# Sequential redesign of a minibinder against a DUF3467 domain

The target was a DUF3467 domain-containing protein from Saganbacteria, and the binder was a minibinder of 80 residues. The structures were computed, and so were the effects on binding, which were judged from a model's score for the interface; nothing was measured.

Target sequence: MENKESKIEIEVGSEVVGGKYSNLAVISHNENEFIMDFIFAHPPKGKVNARVIMSPSHAKQFLKALKENVEKYEQKTGDTKKPPEPPAIGIEFSKN

Starting design: SELFIAIQDPDDPDDDDLVEVTVYYVDQDDDGNDEELELATEKFFKEYGGFVISVTLPDGREVTIVNDGFFIGTTIRYRL

Backbone model:
Amino acid sequence: MENKESKIEIEVGSEVVGGKYSNLAVISHNENEFIMDFIFAHPPKGKVNARVIMSPSHAKQFLKALKENVEKYEQKTGDTKKPPEPPAIGIEFSKN
Amino acid sequence: SELFIAIQDPDDPDDDDLVEVTVYYVDQDDDGNDEELELATEKFFKEYGGFVISVTLPDGREVTIVNDGFFIGTTIRYRL
């Protein structure tokens, strides 16, 4: 019987180390997955630079993590104000 | 099928501090003709520099579009 701990080493490959700028995103889901397209749009063209697919469970954790990190950014920079959000569209109150 | 996101000045001259964002759903019918359906139209303050708009597609999918920066007078074409 073998009992060992594993480690996961994460590499940032040369193809991604420079990153991709995104000024447009399209987020959607089906029953099984969330799909996030990160796009750079500059007239007359745009390109999906990354399509990221997550389970619904991971997407929920990602949302929480992004919110926490944005809050830390605001506290650190003194940028405690953000533009009012546009009116919400189609908030569902279904209680299935 | 495709989404078209039109970013325009509003028609009302009193709204010169706003931008109007309209999302259209376009699909081909059985004859190969494009059929267009307006899903949403929203106004946003220009000073905020972007928009977030959510639509429900005819097939039931929920899509949220996030843009940082306005290209007023343009239409973004996105293939679903």
């Amino acid at each position: 019987m073998e009992n060992k701990e594993s480690k996961i080493e994460i590499e940032v490959g040369s193809e991604v180390v420079g990153g991709k700028y995104s000024n447009l995103a399209v987020i959607s889901h089906n029953e099984n997955e969330f799909i996030m397209d990160f796009i750079f749009a500059h007239p007359p063209k745009g390109k999906v630079n990354a399509r990221v697919i997550m389970s619904p469970s991971h997407a929920k954790q990602f949302l929480k993590a992004l919110k926490e990190n944005v809050e830390k950014y605001e506290q650190k920079t003194g940028d405690t104000k953000k533009p009012p959000e546009p009116p919400a569209i189609g908030i569902e109150f279904s209680k299935n | 099928s495709e989404l078209f996101i039109a970013i325009q000045d509003p028609d009302d001259p009193d709204d010169d501090d706003l931008v109007e964002v309209t999302v259209y759903y376009v699909d081909q019918d059985d004859d190969g003709n494009d059929e267009e359906l307006e899903l949403a139209t929203e106004k946003f303050f220009k000073e905020y520099g972007g928009f977030v708009i959510s639509v429900t597609l005819p097939d039931g999918r929920e899509v949220t579009i996030v843009n940082d920066g306005f290209f007023i007078g343009t239409t973004i074409r996105y293939r679903l």

The site on the target had two parts. One was a β-strand, N23 to H29, with D37, I39, A41 and H42 from neighbouring strands. The other was a proline-rich loop, P84 to P87, with P43 in another loop nearby.

In the starting model, strand 5 of the binder paired with the target strand: the backbones of T64, V66 and D68 hydrogen-bonded with those of the target's I27, A25 and N23. On strand 6, I76 lay against L24, and Y78 covered V26, D37 and I39 while hydrogen-bonding to D37. F44 and Y48 met the proline loop, and F71 met P43. Each trial below altered the running best, which at first was this starting design.

## 1. Trial 1: Y48F/D68S

Y48F, in a loop, was combined with D68S, on strand 5. By the score, the variant was level with the starting design, which stayed the running best. Y48 had rested on the target's P84; F48 kept that contact and added K81. D68 had paired with N23 through its backbone and also touched it with its side chain, and S68 kept only the backbone pairing. Presumably neither the tyrosine hydroxyl nor the aspartate charge was contributing much.

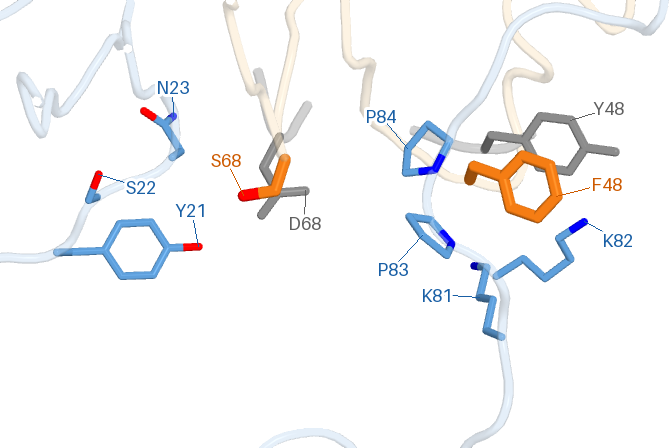
Close-up of Y48F/D68S, with the old side chains in gray, the new ones in orange and target residues including N23, K81 and P84 in blue. Throughout, dashed lines are the polar contacts of just the one model drawn; some don't hold up in repeat predictions, and the text doesn't count them.

## 2. Trial 2: T64I/F71S

T64I, on strand 5, was joined with F71S, in a loop. The pair was predicted to bind more weakly than the running best and was not carried forward. The backbone bond between position 64 and the target's I27 survived. F71 had covered P43, whereas S71 made no lasting contact, and F44 moved its contact from P86 to P84. Serine is small and polar, so the lost aromatic contact may explain the decline, but the trial could not separate the two mutations.

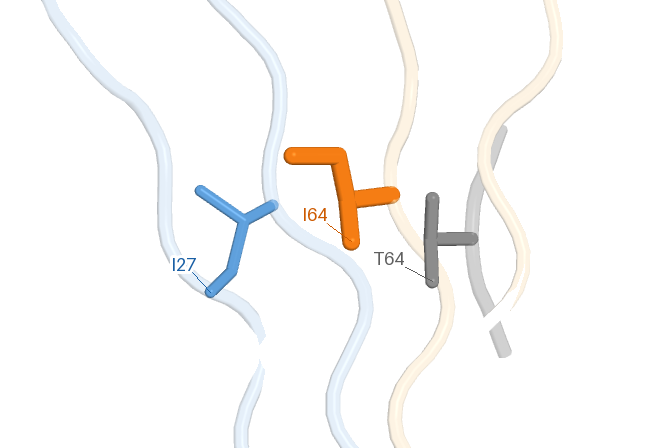
Close-up of T64I, with the target's I27 drawn.

## 3. Trial 3: R61Y

R61Y changed a residue on strand 5, near the end of the target strand. The model rated it about as likely to bind as the running best, which was kept. R61 had only grazed the target's H29, while Y61 lay against N30. Elsewhere, F44 gained contact with P84 and the side chain of D68 let go of N23. An aromatic ring could evidently make a contact here, but probably one of little value.

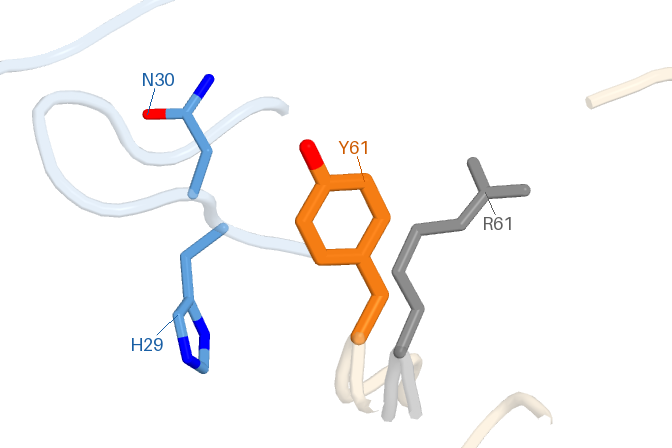
Close-up of R61Y, with the target's H29 and N30 drawn.

## 4. Trial 4: T64Y/Y78W

T64Y, on strand 5, came together with Y78W, on strand 6. The variant was far inferior by the score, and the running best stood. T64 had paired with the backbone of the target's I27, and Y78 had covered V26, D37 and I39 with a hydrogen bond to D37. The new complex was not modelled confidently enough for its contacts to be read. Tryptophan lacks tyrosine's hydroxyl, which may have mattered beside D37, though T64Y could equally be to blame.

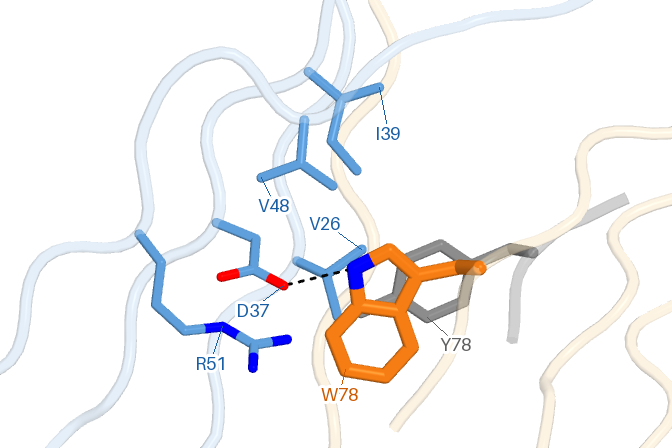
Close-up of Y78W, with the target's V26, D37, I39, V48 and R51 drawn.

## 5. Trial 5: T64Y/Y78L

T64Y appeared again, this time with Y78L. By the model, the pair was much less likely to bind than the running best, which did not change. The contacts at stake were those of the previous trial, and once more no reliable placement emerged. Leucine is apolar and has neither the ring nor the hydroxyl of tyrosine, so it could not replace the bond to the target's D37. With T64Y present in both trials, however, the share of each mutation remained unknown.

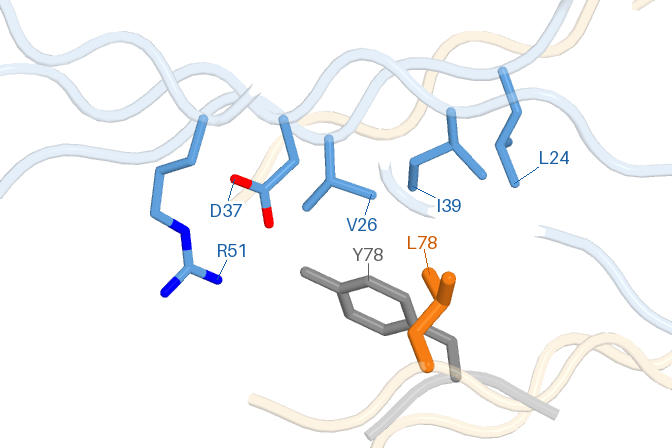
Close-up of Y78L, with the target's L24, V26, D37, I39 and R51 drawn.

## 6. Trial 6: Y48L

Y48L was tested alone in the loop facing the prolines. Its predicted binding was neither tighter nor weaker than that of the running best, which was retained. Y48 had sat on the target's P84, and L48 did the same. Together with Y48F, this suggests that an apolar contact with the proline was enough here and that an aromatic ring was not essential.

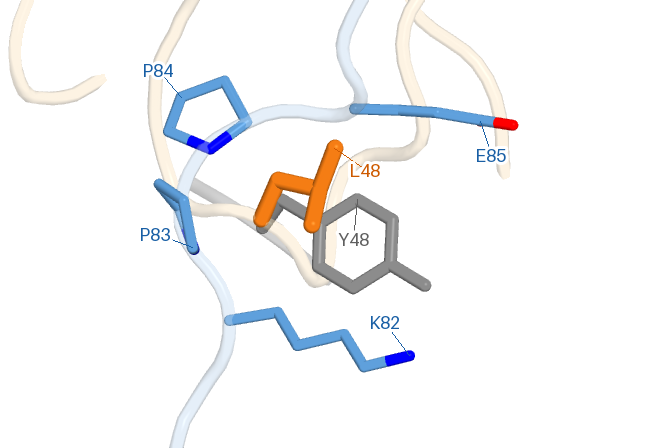
Close-up of Y48L, with the target's K82, P83, P84 and E85 drawn.

## 7. Trial 7: E62K/I76R

E62K, on strand 5, was paired with I76R, on strand 6. This variant was predicted to bind much more weakly, and the running best was kept. E62 had rested against the target's H29 and I76 against L24; afterwards the model gave no dependable position for either new side chain. Arginine would put a positive charge where an apolar residue had met a leucine, a likely penalty. E62K also reversed a charge, and the two effects were not separated.

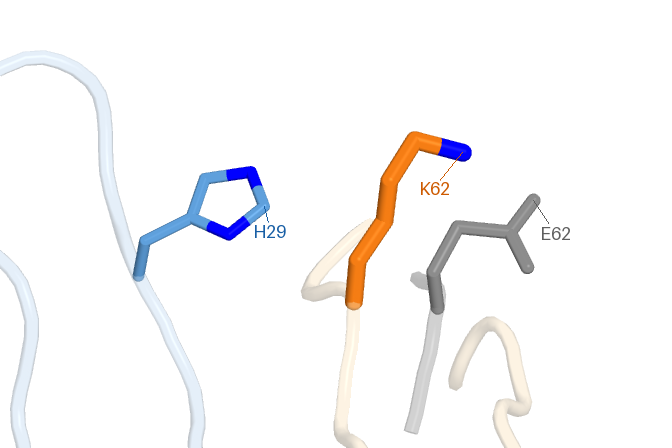
Close-up of E62K, with the target's H29 drawn.

## 8. Trial 8: I65K/V66A

I65K and V66A altered neighbouring residues on strand 5. The double mutant was far inferior by the score and was set aside. I65 had lightly touched the target's L24, A25 and V26, while V66 had paired with A25 through its backbone. The altered complex was too uncertain to show what became of either contact. A charged lysine among these apolar neighbours is a plausible cause, but this trial alone could not exclude V66A.

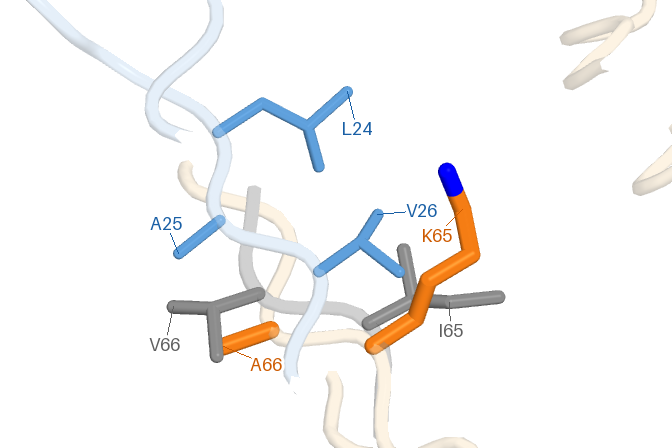
Close-up of I65K/V66A, with the target's L24, A25 and V26 drawn.

## 9. Trial 9: E62L/V66E

E62L and V66E, both on strand 5, were tried together. By the model, the variant was as likely to bind as the running best, which remained in place. E62 had rested on the target's H29; L62 only brushed I27, S28 and H29. E66 kept the backbone pairing with A25, and its side chain added both a hydrogen bond to A25's backbone and a contact with the residue. F71 also reached A41. Gains and losses may have offset each other.

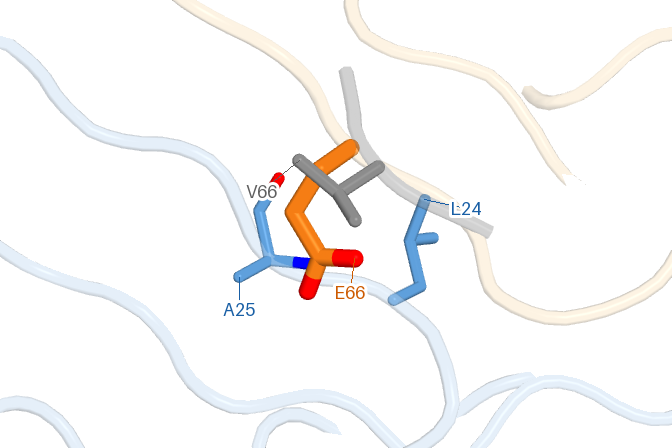
Close-up of V66E, with the target's L24 and A25 drawn.

## 10. Trial 10: F44Y/N67M

F44Y, on strand 3, was combined with N67M, on strand 5. The pair was superior by the score and became the running best, so both mutations were carried forward. F44 had met the target's P86, and Y44 touched P84, E85 and P86. The side chain of N67 had hydrogen-bonded to the backbone of N23 and rested on L24; M67 lost the bond but kept L24. V66 also gained contact with A25. The broader aromatic contact and an apolar partner for L24 may both have helped, but the credit cannot be divided.

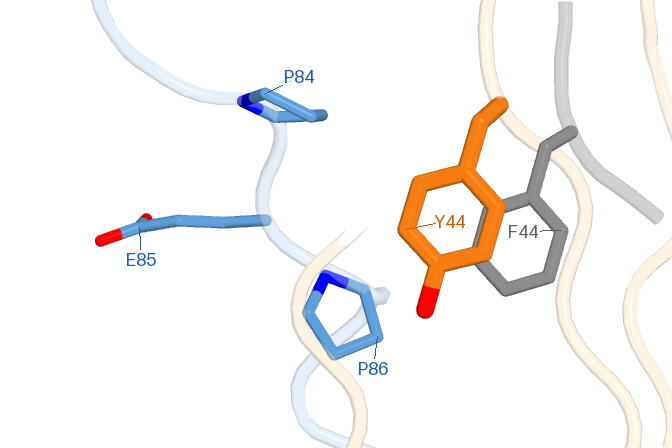
Close-up of F44Y, with the target's P84, E85 and P86 drawn.

## 11. Trial 11: E42R/Y78D

E42R, on strand 3, was joined with Y78D, on strand 6. The result was much less likely to bind, by the model, and the running best stood. E42 had lain against the target's P86, whereas R42 formed a salt bridge with E92. D78 kept contact with D37 and I39 and formed a salt bridge with R51, but lost V26 and the hydrogen bond to D37. The whole binder shifted, and Y48 came away from P84. Placing one aspartate near another was probably unfavourable, though the mutations were not separated.

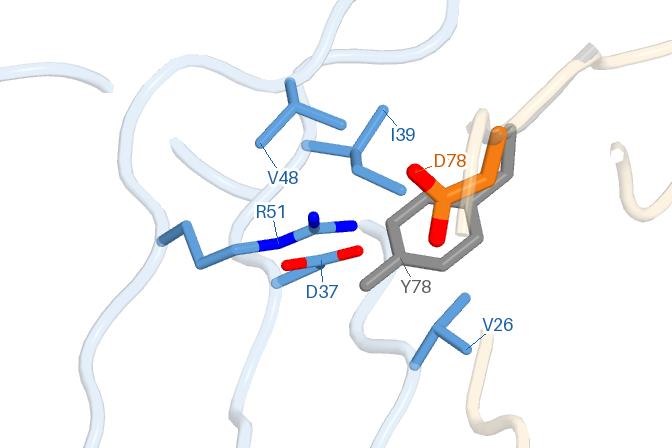
Close-up of Y78D, with the old binder laid onto the new pose and the target's V26, D37, I39, V48 and R51 drawn.

## 12. Trial 12: D68S

D68S returned, now alone. Its predicted binding matched that of the running best, which was unchanged. S68 preserved the backbone pairing with the target's N23 but not the side-chain contact, and E42 lost its hold on P86. As in the first trial, the aspartate side chain appeared dispensable so long as the backbone pairing remained.

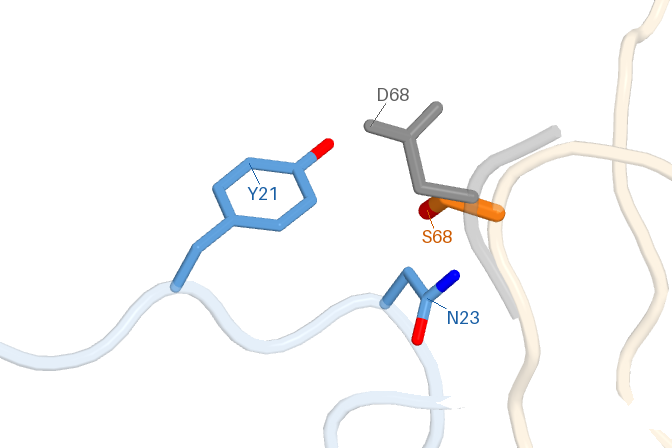
Close-up of D68S, with the target's Y21 and N23 drawn.

## 13. Trial 13: T64K

T64K was made alone on strand 5. It was inferior by the score and was not adopted. The backbone of K64 still paired with that of the target's I27, as T64 had done, and the only recorded loss was V66's side-chain contact with A25. These contacts do not fully explain the decline. Lysine is larger than threonine and charged, and either property may have been unwelcome.

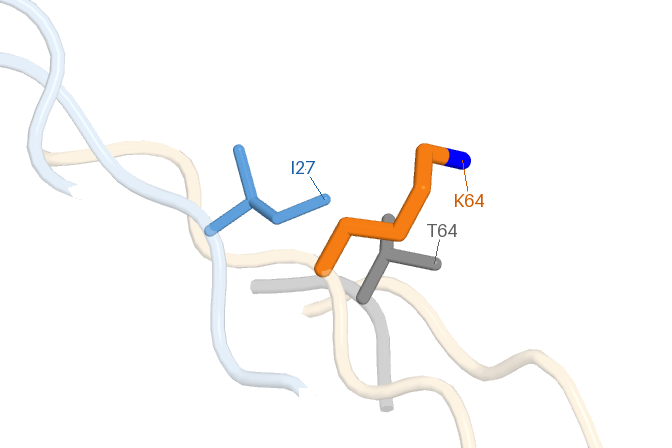
Close-up of T64K, with the target's I27 drawn.

## 14. Trial 14: I65L/I76L

I65L, on strand 5, and I76L, on strand 6, were introduced together. The model predicted no real change in binding, and the running best was kept. L65 held the contact with the target's V26 that I65 had made. I76 had rested on L24, while L76 only skimmed L24 and A41. Isoleucine and leucine are alike in size and both apolar, which probably explains the tolerance.

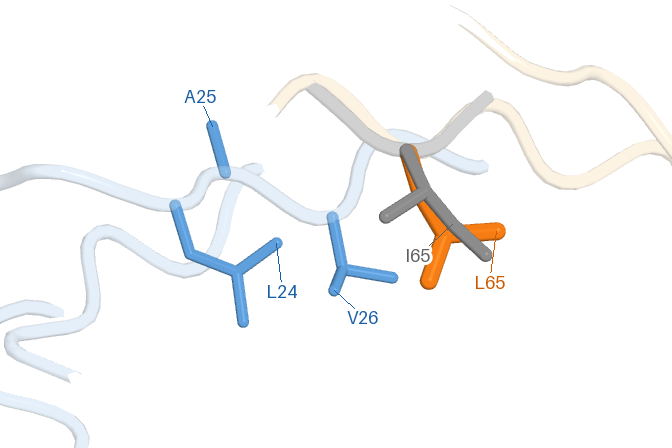
Close-up of I65L, with the target's L24, A25 and V26 drawn.

## 15. Trial 15: P58E

P58E changed a loop residue. By the score it was on a par with the running best, which stayed as it was. Neither P58 nor E58 made a lasting contact with the target, so a negligible effect is unsurprising.

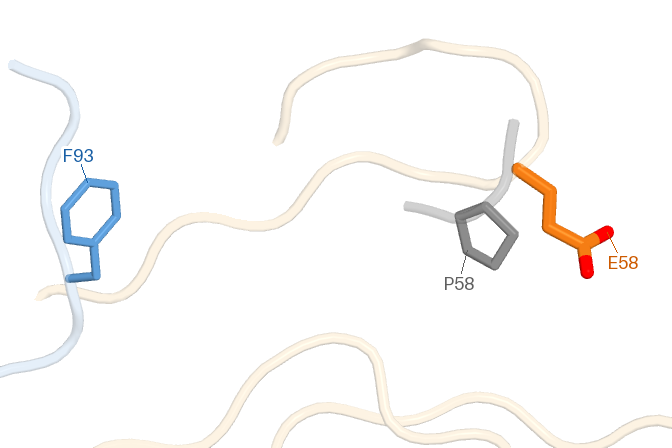
Close-up of P58E, with the target's F93 drawn.

## 16. Trial 16: V66A

V66A was tested alone on strand 5. The model judged it more likely to bind, and it joined F44Y and N67M in a new running best. A66 kept the backbone pairing with the target's A25 but gave up the side-chain contact that V66 had made, and D68 lost its side-chain contact with N23. The contacts therefore do not explain the gain; at most, they suggest that valine's extra bulk was not needed.

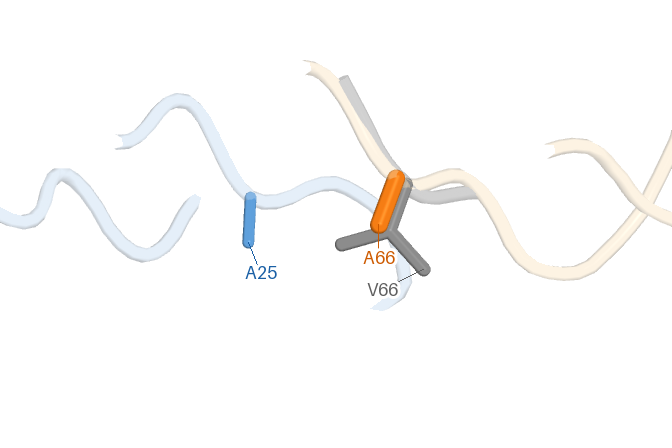
Close-up of V66A, with the target's A25 drawn.

## 17. Trial 17: R61K

R61K exchanged one positively charged residue on strand 5 for another. The predicted binding was essentially unchanged, and the running best was retained. R61 had grazed the target's H29, and K61 grazed S28 and H29. Y44 lost its contact with P84. With the charge conserved and the contact slight, little difference would be expected.

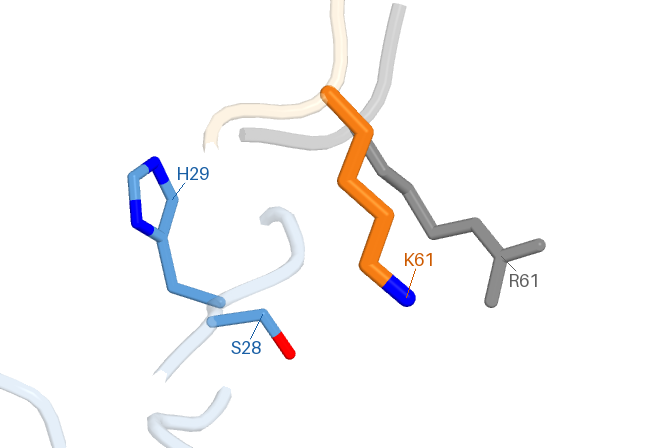
Close-up of R61K, with the target's S28 and H29 drawn.

## 18. Trial 18: T74V

T74V altered a residue on strand 6. It was neither superior nor inferior by the score, and the running best remained. T74 had only skimmed the target's P43, and V74 did likewise. The two side chains are similar in size, and the lost hydroxyl seems to have had no important role.

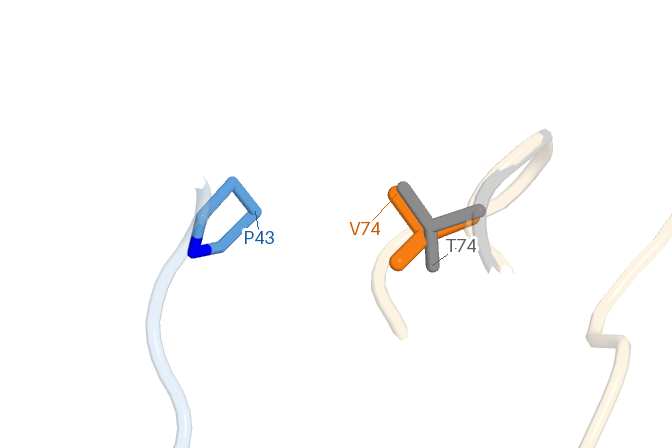
Close-up of T74V, with the target's P43 drawn.

## 19. Trial 19: E62M/Y78W

E62M, on strand 5, was combined with Y78W, on strand 6. The pair was predicted to bind far more weakly and was rejected. M62 still rested on the target's H29, as E62 had. W78 kept V26 but lost D37, I39 and the hydrogen bond to D37. The binder shifted, gaining contacts near I89 and G90 while E42 and F45 left the prolines. Losing tyrosine's hydroxyl beside D37 is a reasonable explanation, though E62M was not tested separately.

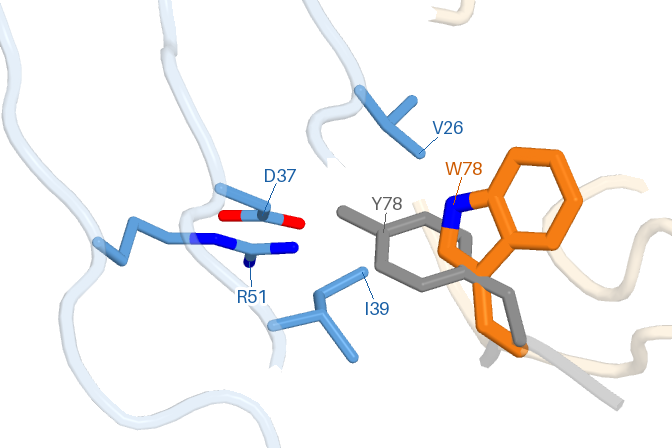
Close-up of Y78W, with the target's V26, D37, I39 and R51 drawn.

The overall best was therefore the starting design with F44Y, N67M and V66A. It was predicted to bind far more tightly than the starting design, through a confidently modelled interface.

Final design: SELFIAIQDPDDPDDDDLVEVTVYYVDQDDDGNDEELELATEKYFKEYGGFVISVTLPDGREVTIAMDGFFIGTTIRYRL

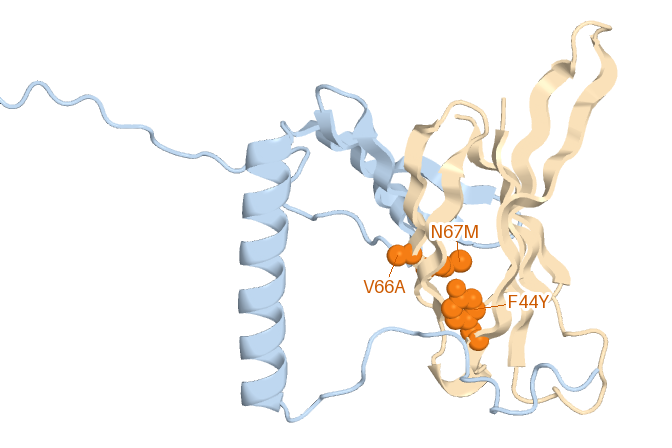
The whole final complex, with the target in pale blue, the binder in pale orange and the side chains that differ from the start as orange spheres.

## What this target wants from a binder

The predictions favour a binder strand that pairs with the target's N23 to I27 through the backbones of positions 64, 66 and 68. Position 64 is best left as threonine: lysine alone was worse, and isoleucine and tyrosine appeared only in losing pairs. Alanine suits position 66, and serine is tolerated at 68.

Beside that strand, positions 65, 67 and 76 call for apolar side chains facing V26 and L24. Leucine was tolerated at 65 and 76 together, and methionine at 67 belonged to an improved pair. Charge at 65 or 76 is best avoided, although I65K and I76R were each tested only with a partner. Because V66A later helped on its own, I65K is the likelier culprit in their shared trial.

Y78 should be kept for its contacts with V26, D37 and I39 and its bond to D37. Tryptophan, leucine and aspartate there all came with large predicted losses, but never alone.

The proline loop favours aromatic or apolar contacts: tyrosine at 44, phenylalanine at 45, and tyrosine, phenylalanine or leucine at 48. The benefit of Y44 was not separated from that of M67. F71 is worth keeping against P43, since its change to serine was part of a losing pair.

Positions 58, 61 and 74 tolerated the changes tried and offer little leverage. Position 62 remains unresolved, because its mutations were always combined with others.